How does a binder grip a surface that is largely comfortable in water? The site before us, on the bacterial transcriptional regulator YqjI, is mostly helical. It mixes glutamates, an arginine and other polar groups with small patches of leucine and alanine. A binder has to find greasy surface to cover without stranding the charges next to it.

Here is the target: MISKDLIAASSRPLILSLLSKKESYGYEIIKNIQELSDSNIIWKDGMLYPVLKKLCENGLVESEWKTIDGRKRKYYKITALGLEALRTEKSQWKIVNTTLNNIWGCSLCSD

And here is the starting binder, a nanobody: QVQLVESGGGSVQAGGSLRLSCAASGVFSSTYNMGWFRQAPGKQREFVAAILATDDKTYYADSVKGRFTITRDNAKNTMYLQMDSLKPEDTAVYYCNAGPNIVPFSDLNYWGQGTQVTVSS

Structure prediction before any mutation:
Amino acid sequence: MISKDLIAASSRPLILSLLSKKESYGYEIIKNIQELSDSNIIWKDGMLYPVLKKLCENGLVESEWKTIDGRKRKYYKITALGLEALRTEKSQWKIVNTTLNNIWGCSLCSD
Amino acid sequence: QVQLVESGGGSVQAGGSLRLSCAASGVFSSTYNMGWFRQAPGKQREFVAAILATDDKTYYADSVKGRFTITRDNAKNTMYLQMDSLKPEDTAVYYCNAGPNIVPFSDLNYWGQGTQVTVSS
């Protein structure tokens, strides 16, 4: 139900937010976002993994192979710089949200 | 409209030290976050260190913690990377990055042209 452009724009803050709570692996990240959004956000592998790669290259996320219950998976963990970037992302989303609410004359209309 | 010029690269023996500089020119670079990235031949670019404009708080990749120190001089619009206890694995082209974003994921951040660091055993 969410547009492709909005999915792309929200992917960094969503991934960083999940990883700020707990390290995770790709399938689990996709599953958690789908569940939290009541299936309104369904990510494909082709969207998730390029974003994770970029986050790792930029020092916001680290990755490590782990074996848990006999399964080898690539786990992702937010870094200290990643937490600072998340603070910035939250501030930017607050600005957009506040601006829209001022124009609409309500807070996230349809509440 | 912002130009970033790196200097201080060169060749050094393992265990040695180098100091990189990144001089910014143009409009008001002291309000930007700044950082260093590096790229070795055949590898993807990786984060090295960052310093934030708001509070000068510093961040380092695990591979350089305790060996590298990032600082900035706002009067000169210049950022420095002091690299101590250098290892052959530190050999790379080092790039400085500056802009309003903490990380370089938009056209709003600027890159320097790079300076080569070579560490021989």

Residues are numbered sequentially along each chain, with no antibody numbering scheme. Every structure and every verdict on binding comes from computation, with no experiment behind it. We change only the binder, and compare each step with the best design so far, which I call the template.

At the outset, the binder's framework residues Phe37 and Phe47 rest on the target's Asn58, with Phe47 also covering Gly59 and Leu81. From its second binding loop, CDR2, Leu52 meets the target's Glu84 and Tyr59 meets Ala80 and Leu81. The third loop, CDR3, supplies positions 102 to 105.

We begin with asparagine 33 to tryptophan, asparagine 101 to serine and phenylalanine 105 to leucine. The predicted verdict is neutral, and the template stays. In CDR1, the new Trp33 reaches the target's Leu81, and neighbouring Tyr32 gains a hydrogen bond to Glu84. In CDR3, Ser101 gives up a faint touch on the target's Gln92, while Leu105 keeps Arg12 and adds Leu60. Extra contacts need not add up to a better design.

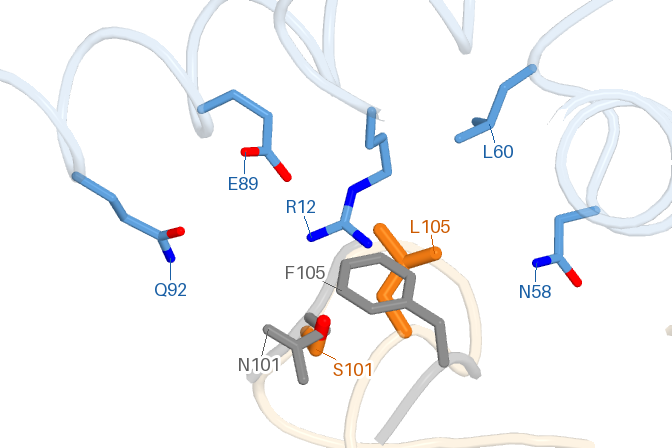
Phenylalanine 105 to leucine and asparagine 101 to serine near the target's Arg12, Leu60 and Gln92, with old side chains gray, new ones orange and target residues blue. Each close-up shows one of several predicted models, with close polar atoms joined by dashes; the text counts only contacts that most of the models share.

For serine 106 to glycine, in CDR3, the computed outcome against the template is a wash. Neither residue holds a steady contact with the target, so in this pose the serine side chain seems dispensable. We leave the template alone.

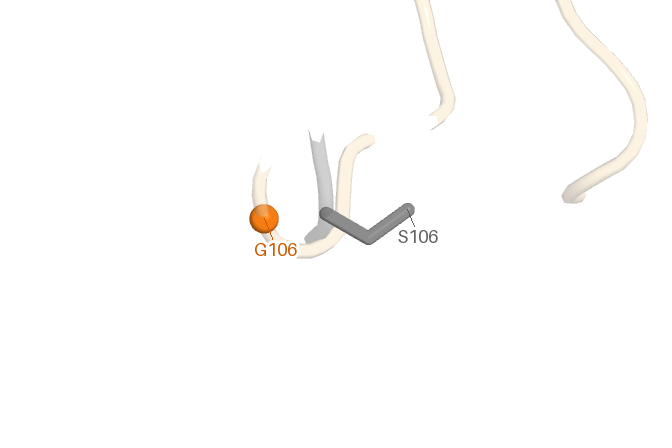
Serine 106 to glycine, with no target residue near enough to draw.

Should the binder carry serine 29 to isoleucine, asparagine 101 to serine and isoleucine 102 to valine, its predicted affinity rises. The pose shifts. Where Ile102 lay on the target's Leu81 and Glu84, the smaller Val102 lies on Gln92, and the binder's Val103 leaves Asn58 and Leu60 for Ala85. Framework Arg45 gains a salt bridge to the target's Glu57 and a hydrogen bond to Asn58. Ile29, in CDR1, and Ser101 make no steady contact. The loop may simply sit better along the helix, but we cannot credit any single change. All three go into the new template.

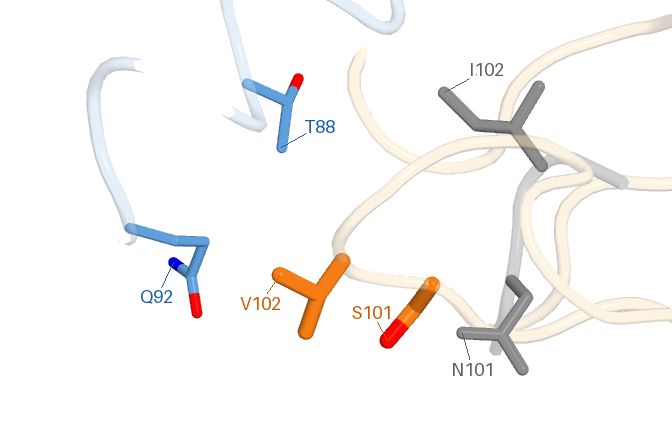
Isoleucine 102 to valine and asparagine 101 to serine by the target's Thr88 and Gln92, with the old binder laid onto the new pose.

The next change is asparagine 109 to glycine, and the model's verdict is stabilizing for binding. This CDR3 position has no steady target contact before or after, so contacts offer no explanation. Glycine allows backbone angles that other residues resist, which might help the loop settle. We carry it forward. In this template the binder's Val102 to Pro104 line the target helix from Ala85 to Gln92, Ser106 lies against Arg12, and Arg45 is no longer among the contacts.

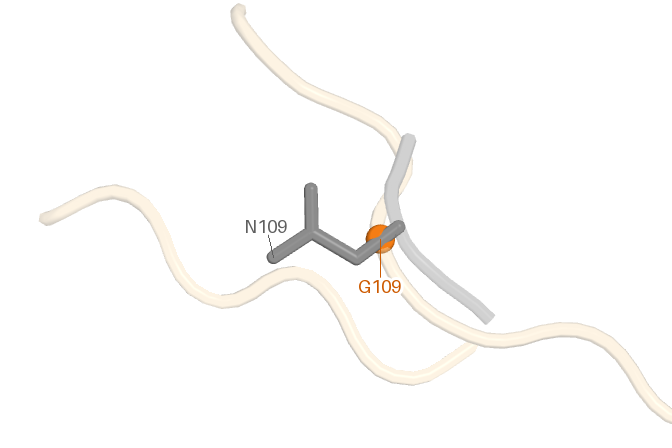
Asparagine 109 to glycine, with no target residue within drawing range.

With valine 103 to leucine, the predicted outcome against that template is a large loss. Valine nestles against the target's Ala85, Thr88 and Glu89, whereas leucine keeps only Glu89. The binder's Pro104 gains a backbone hydrogen bond to Arg12, but its Tyr59 comes off Glu84 and its Ser106 off Arg12. I infer that this shallow spot suits valine's compact shape.

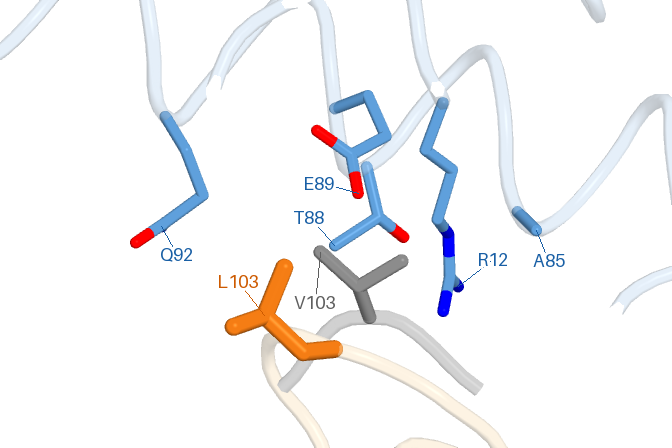
Valine 103 to leucine, with the target's Ala85, Thr88 and Glu89.

Should we make alanine 53 to serine, valine 102 to isoleucine and valine 103 to isoleucine, affinity is expected to fall sharply. Position 53, in CDR2, has no steady contact either way. Ile102 slides from the target's Thr88 and Gln92 to Glu84 and Ala85, and Ile103 trades Thr88 for Arg12. The binder's Phe105 also loses its backbone hydrogen bond to the target's Asn58. The added bulk may push the loop out of register.

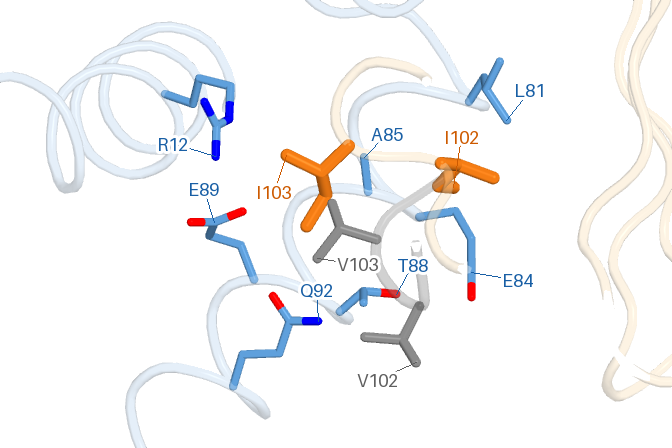
Valines 102 and 103 to isoleucine, among the target's Arg12, Glu84, Ala85, Thr88 and Gln92.

Now take alanine 53 to tryptophan, again with valines 102 and 103 to isoleucine. The computed verdict is strongly destabilizing. Trp53 finds no steady partner, both isoleucines merely graze the target, and the binder's Phe37 and Leu108 let go of the target's Asn58. Suspicion falls on the isoleucine pair, shared with the previous step, although it is never tested alone.

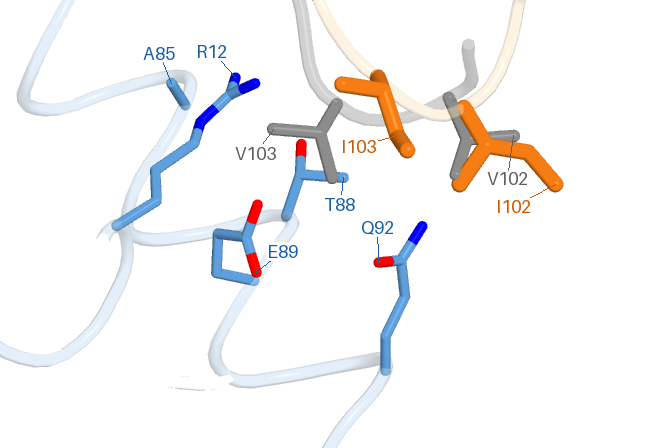
Valines 102 and 103 to isoleucine, with the target's Arg12, Thr88 and Gln92.

We return to serine 106 to glycine, and against the present template the modelled outcome is a heavy loss. Ser106 now rests on the target's Arg12, while glycine only brushes Lys54, and the binder's Val103 comes away from Ala85, Thr88 and Glu89. The change that was harmless earlier now removes a contact, and probably loosens the loop too. A residue's worth depends on the pose around it.

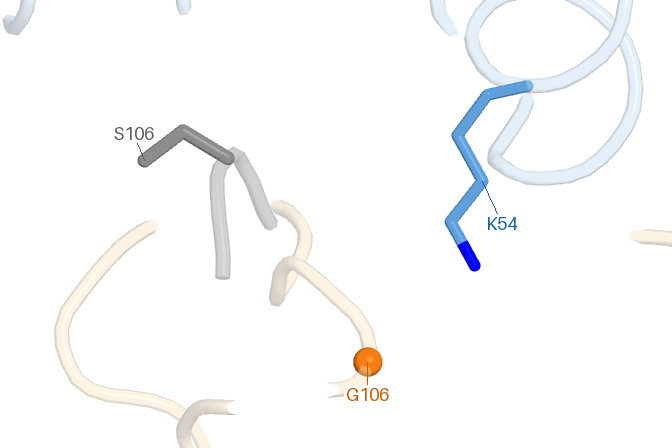
Serine 106 to glycine near the target's Lys54, with the old binder laid onto the new pose.

If the binder carries proline 104 to asparagine, predicted affinity falls. The proline ring lies on the target's Ala85 and Thr88, but asparagine hardly reaches Asn58. The binder's Val102 and Val103 find new partners, while its Phe105 loses both the Asn58 hydrogen bond and Leu81. Proline plausibly does two jobs, offering a nonpolar face and fixing the loop's turn.

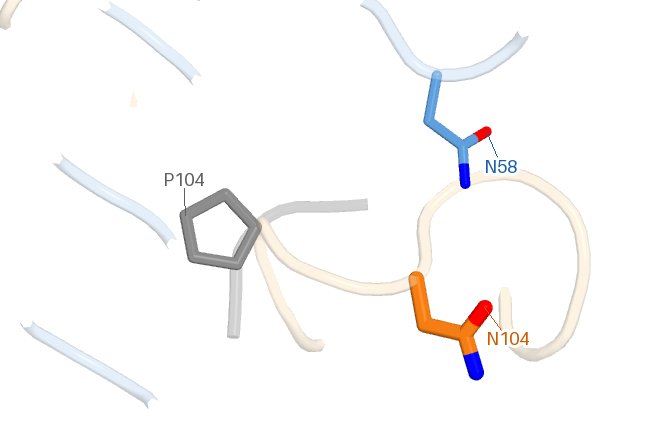
Proline 104 to asparagine near the target's Asn58, with the old binder laid onto the new pose.

Next comes asparagine 33 to tryptophan on its own, and the predicted verdict is severely destabilizing. The indole reaches the target's Glu84, where asparagine had no steady contact, and the binder's Phe105 picks up packing on Asn58. But its Val103 leaves Ala85 and its Ser106 leaves Arg12. A bulky addition in CDR1 seems to unseat CDR3 in this pose.

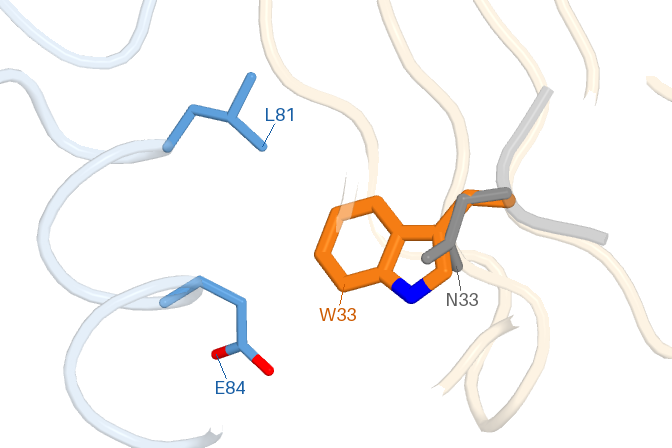
Asparagine 33 to tryptophan, beside the target's Leu81 and Glu84.

For valine 103 to leucine, proline 104 to aspartate and phenylalanine 105 to leucine, the computed outcome is a large loss. This time Leu103 keeps valine's partners and adds a backbone hydrogen bond to the target's Arg12. Yet Asp104 only skims that arginine, despite their opposite charges, and Leu105 gives up Asn58 and scarcely meets Leu81. The binder's Ser106 gains a hydrogen bond to Asn58 but loses Arg12. The new polar contacts apparently cannot make up for what is lost.

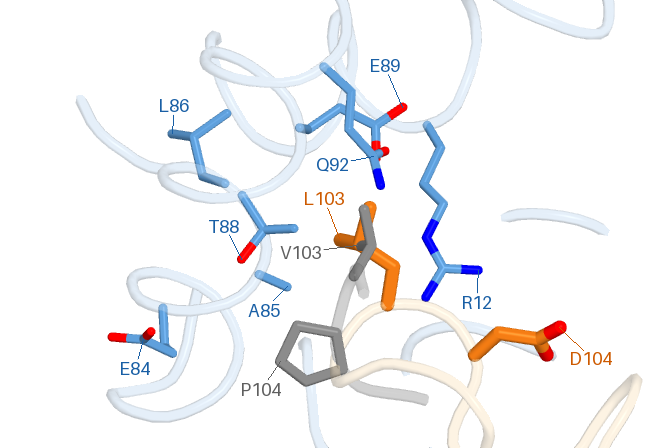
Valine 103 to leucine and proline 104 to aspartate, with the target's Arg12, Ala85, Thr88 and Glu89.

Should the binder carry tyrosine 59 to methionine, its modelled affinity drops steeply. The tyrosine spreads across the target's Ala80, Leu81 and Glu84, and with methionine no reliable pose emerges. A flexible chain may be a poor substitute for a flat ring on this patch, though we have no new contacts to inspect.

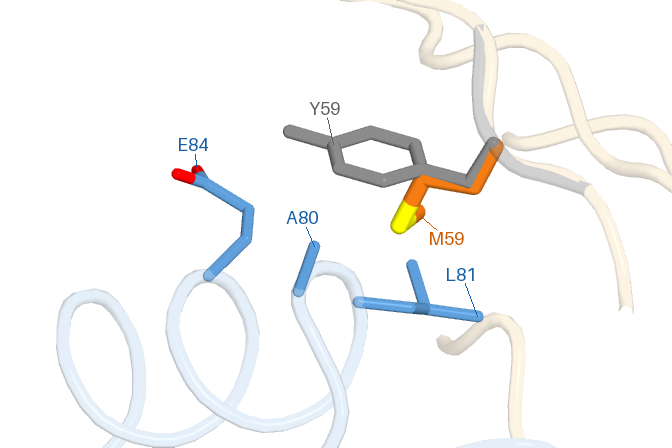
Tyrosine 59 to methionine, laid onto the earlier pose beside the target's Ala80, Leu81 and Glu84.

Now the change is phenylalanine 105 to leucine alone, and the prediction is strongly destabilizing. Phe105 covers the target's Leu81 and hydrogen-bonds to Asn58 through its backbone, while leucine holds no steady contact. The binder's Val103 and Ser106 lose packing too. Leucine has the same backbone groups, so the ring probably positions them. This change passed in company in the first step, but Phe105 then lay on the target's Arg12.

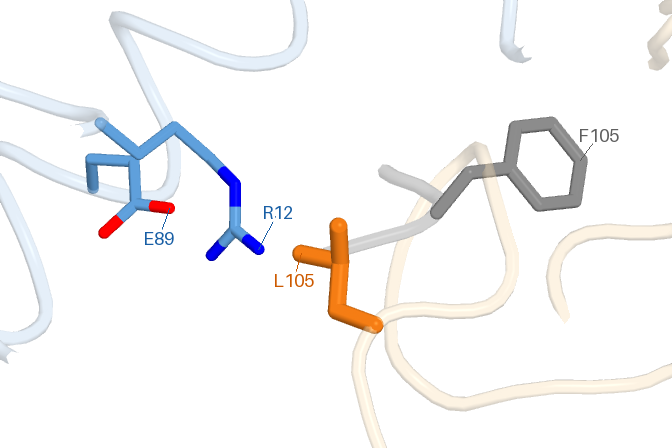
Phenylalanine 105 to leucine near the target's Arg12 and Glu89, with the old binder laid onto the new pose.

With leucine 52 to serine, proline 104 to leucine and serine 106 to threonine, the expected outcome is a major loss. The complex cannot be placed with confidence. The original residues touch the target's Glu84, Ala85 with Thr88, and Arg12 respectively, so both CDR2 and CDR3 are disturbed and we cannot apportion the blame.

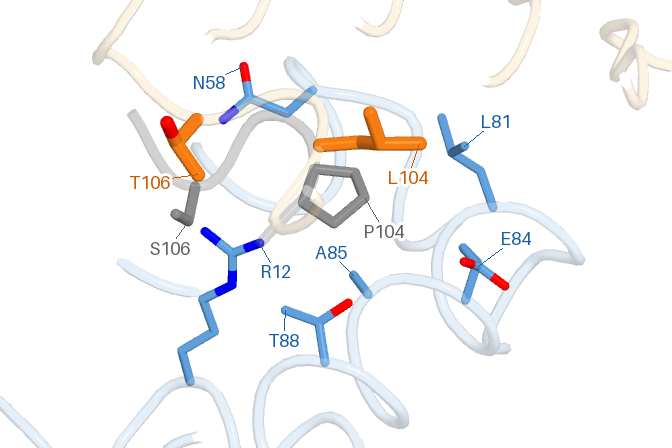
Proline 104 to leucine and serine 106 to threonine, with the target's Arg12, Ala85 and Thr88.

Should we make valine 103 to serine, proline 104 to serine and serine 106 to glycine, predicted affinity declines. Ser103 keeps the target's Glu89 and makes a backbone hydrogen bond to Arg12, but neither new serine covers Ala85 or Thr88, and Gly106 only grazes Asn58. The binder's Val102 moves onto Glu84 and Ala85, and its Asp107 meets Lys54. That repacking may be why the loss is milder than with Gly106 alone. Effects in a loop do not simply add.

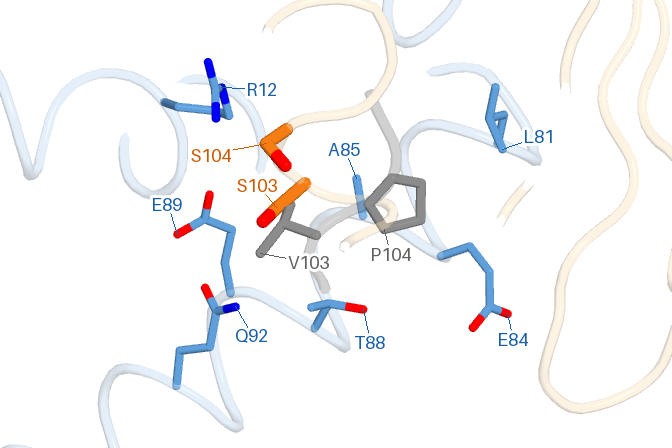
Valine 103 and proline 104 to serine, with the target's Arg12, Ala85, Thr88 and Glu89.

Consider valine 103 to isoleucine, proline 104 to arginine and leucine 108 to valine. The computed verdict is heavily destabilizing, and no trustworthy pose remains. The changes enlarge the residues facing the target's Ala85 and Thr88 and shorten the CDR3 residue resting on Asn58. Any of these could be responsible.

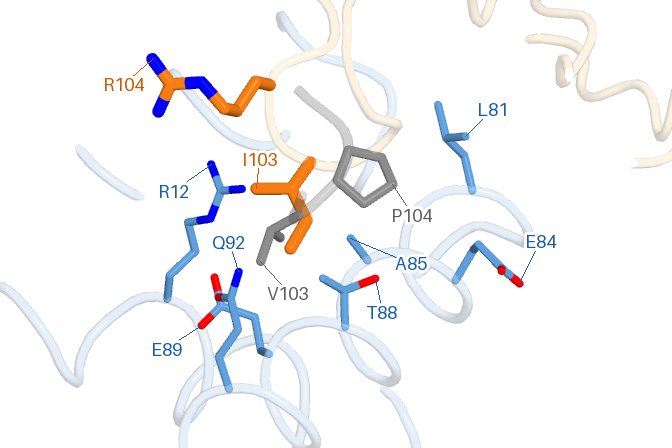
Valine 103 to isoleucine and proline 104 to arginine, with the target's Ala85, Thr88 and Glu89.

For tyrosine 59 to methionine, valine 102 to histidine and leucine 108 to serine, the modelled outcome is a large loss, with the pose undetermined. More polar groups replace the nonpolar ones that met the target's Thr88, Gln92 and Asn58. But Met59 alone already costs us the pose, so we learn little about its companions.

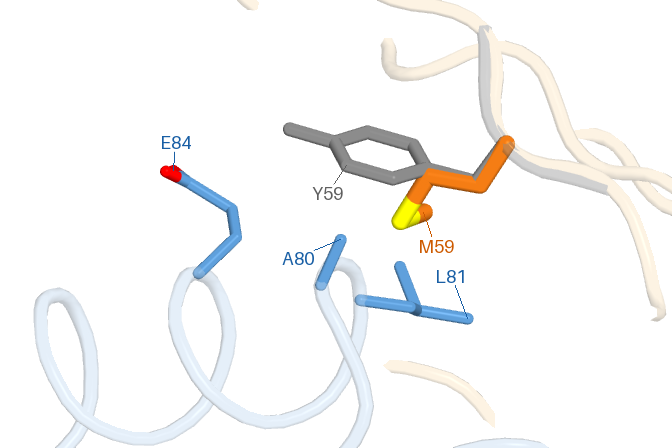
Tyrosine 59 to methionine in this combination, laid onto the earlier pose by the target's Ala80, Leu81 and Glu84.

If the binder carries proline 104 to glycine, phenylalanine 105 to methionine and serine 106 to valine, affinity is predicted to plunge. The model settles on no convincing arrangement. The rings that covered the target's Ala85, Thr88 and Leu81 give way to flexible residues, and the serine facing Arg12 turns greasy. The loop likely loses its shape, though no change is isolated.

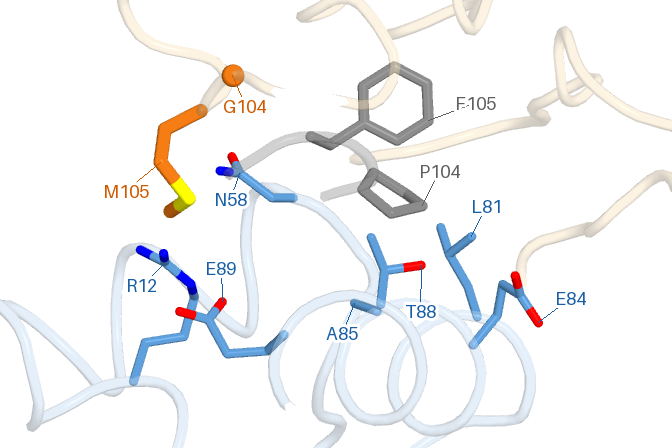
Proline 104 to glycine and phenylalanine 105 to methionine, laid onto the earlier pose by the target's Asn58, Leu81, Ala85 and Thr88.

Then we have tyrosine 59 to tryptophan, and the predicted verdict is strongly destabilizing. As with methionine, there is no dependable pose. Being aromatic is apparently not enough over the target's Ala80, Leu81 and Glu84. Tyrosine's particular size, or perhaps its hydroxyl, seems to matter.

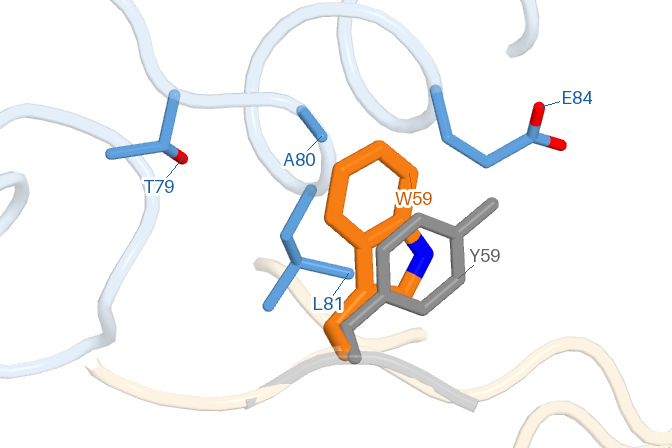
Tyrosine 59 to tryptophan, laid onto the earlier pose by the target's Thr79, Ala80, Leu81 and Glu84.

The best design is therefore the template from the fourth step, carrying Ile29, Ser101, Val102 and Gly109. It is predicted to bind better than the start, with moderate confidence in its interface.

Its sequence is: QVQLVESGGGSVQAGGSLRLSCAASGVFISTYNMGWFRQAPGKQREFVAAILATDDKTYYADSVKGRFTITRDNAKNTMYLQMDSLKPEDTAVYYCNAGPSVVPFSDLGYWGQGTQVTVSS

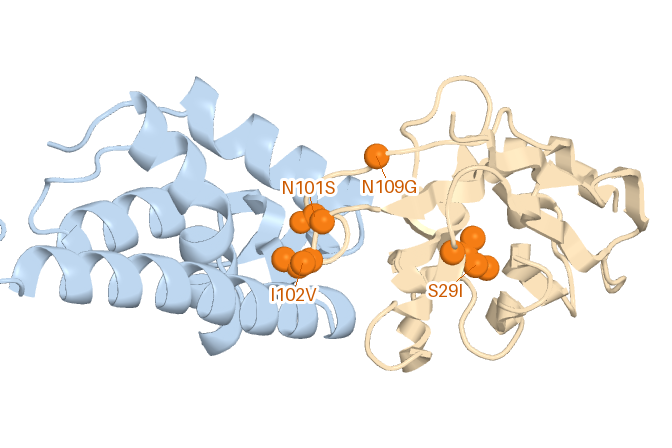
The final complex, with the target pale blue, the binder pale orange and side chains that differ from the start as orange spheres.

So what does this target want? The predictions favor compact side chains along its helix from Ala85 to Gln92: valine at binder position 103, proline at 104 and, on less direct evidence, valine at 102. They favor the binder's Tyr59 and Phe105 on the target's Leu81, with the Phe105 backbone bonded to Asn58, and a serine at 106 against Arg12. Glycine is preferred at 109, without a steady contact of its own.

The binder's Phe37, Phe47 and Leu108 around the target's Asn58, and its Leu52 on Glu84, complete the packing, though none is tested singly. Its Asp62 stays near the target's like-charged Glu62, a possible liability that remains unexplored.

In this pose, the predictions argue against enlarging the valines, making the loop tip floppy, replacing either Tyr59 or Phe105, and adding tryptophan at 33. Above all, they favor keeping CDR3 seated on the helix over gaining a new contact that pulls it away.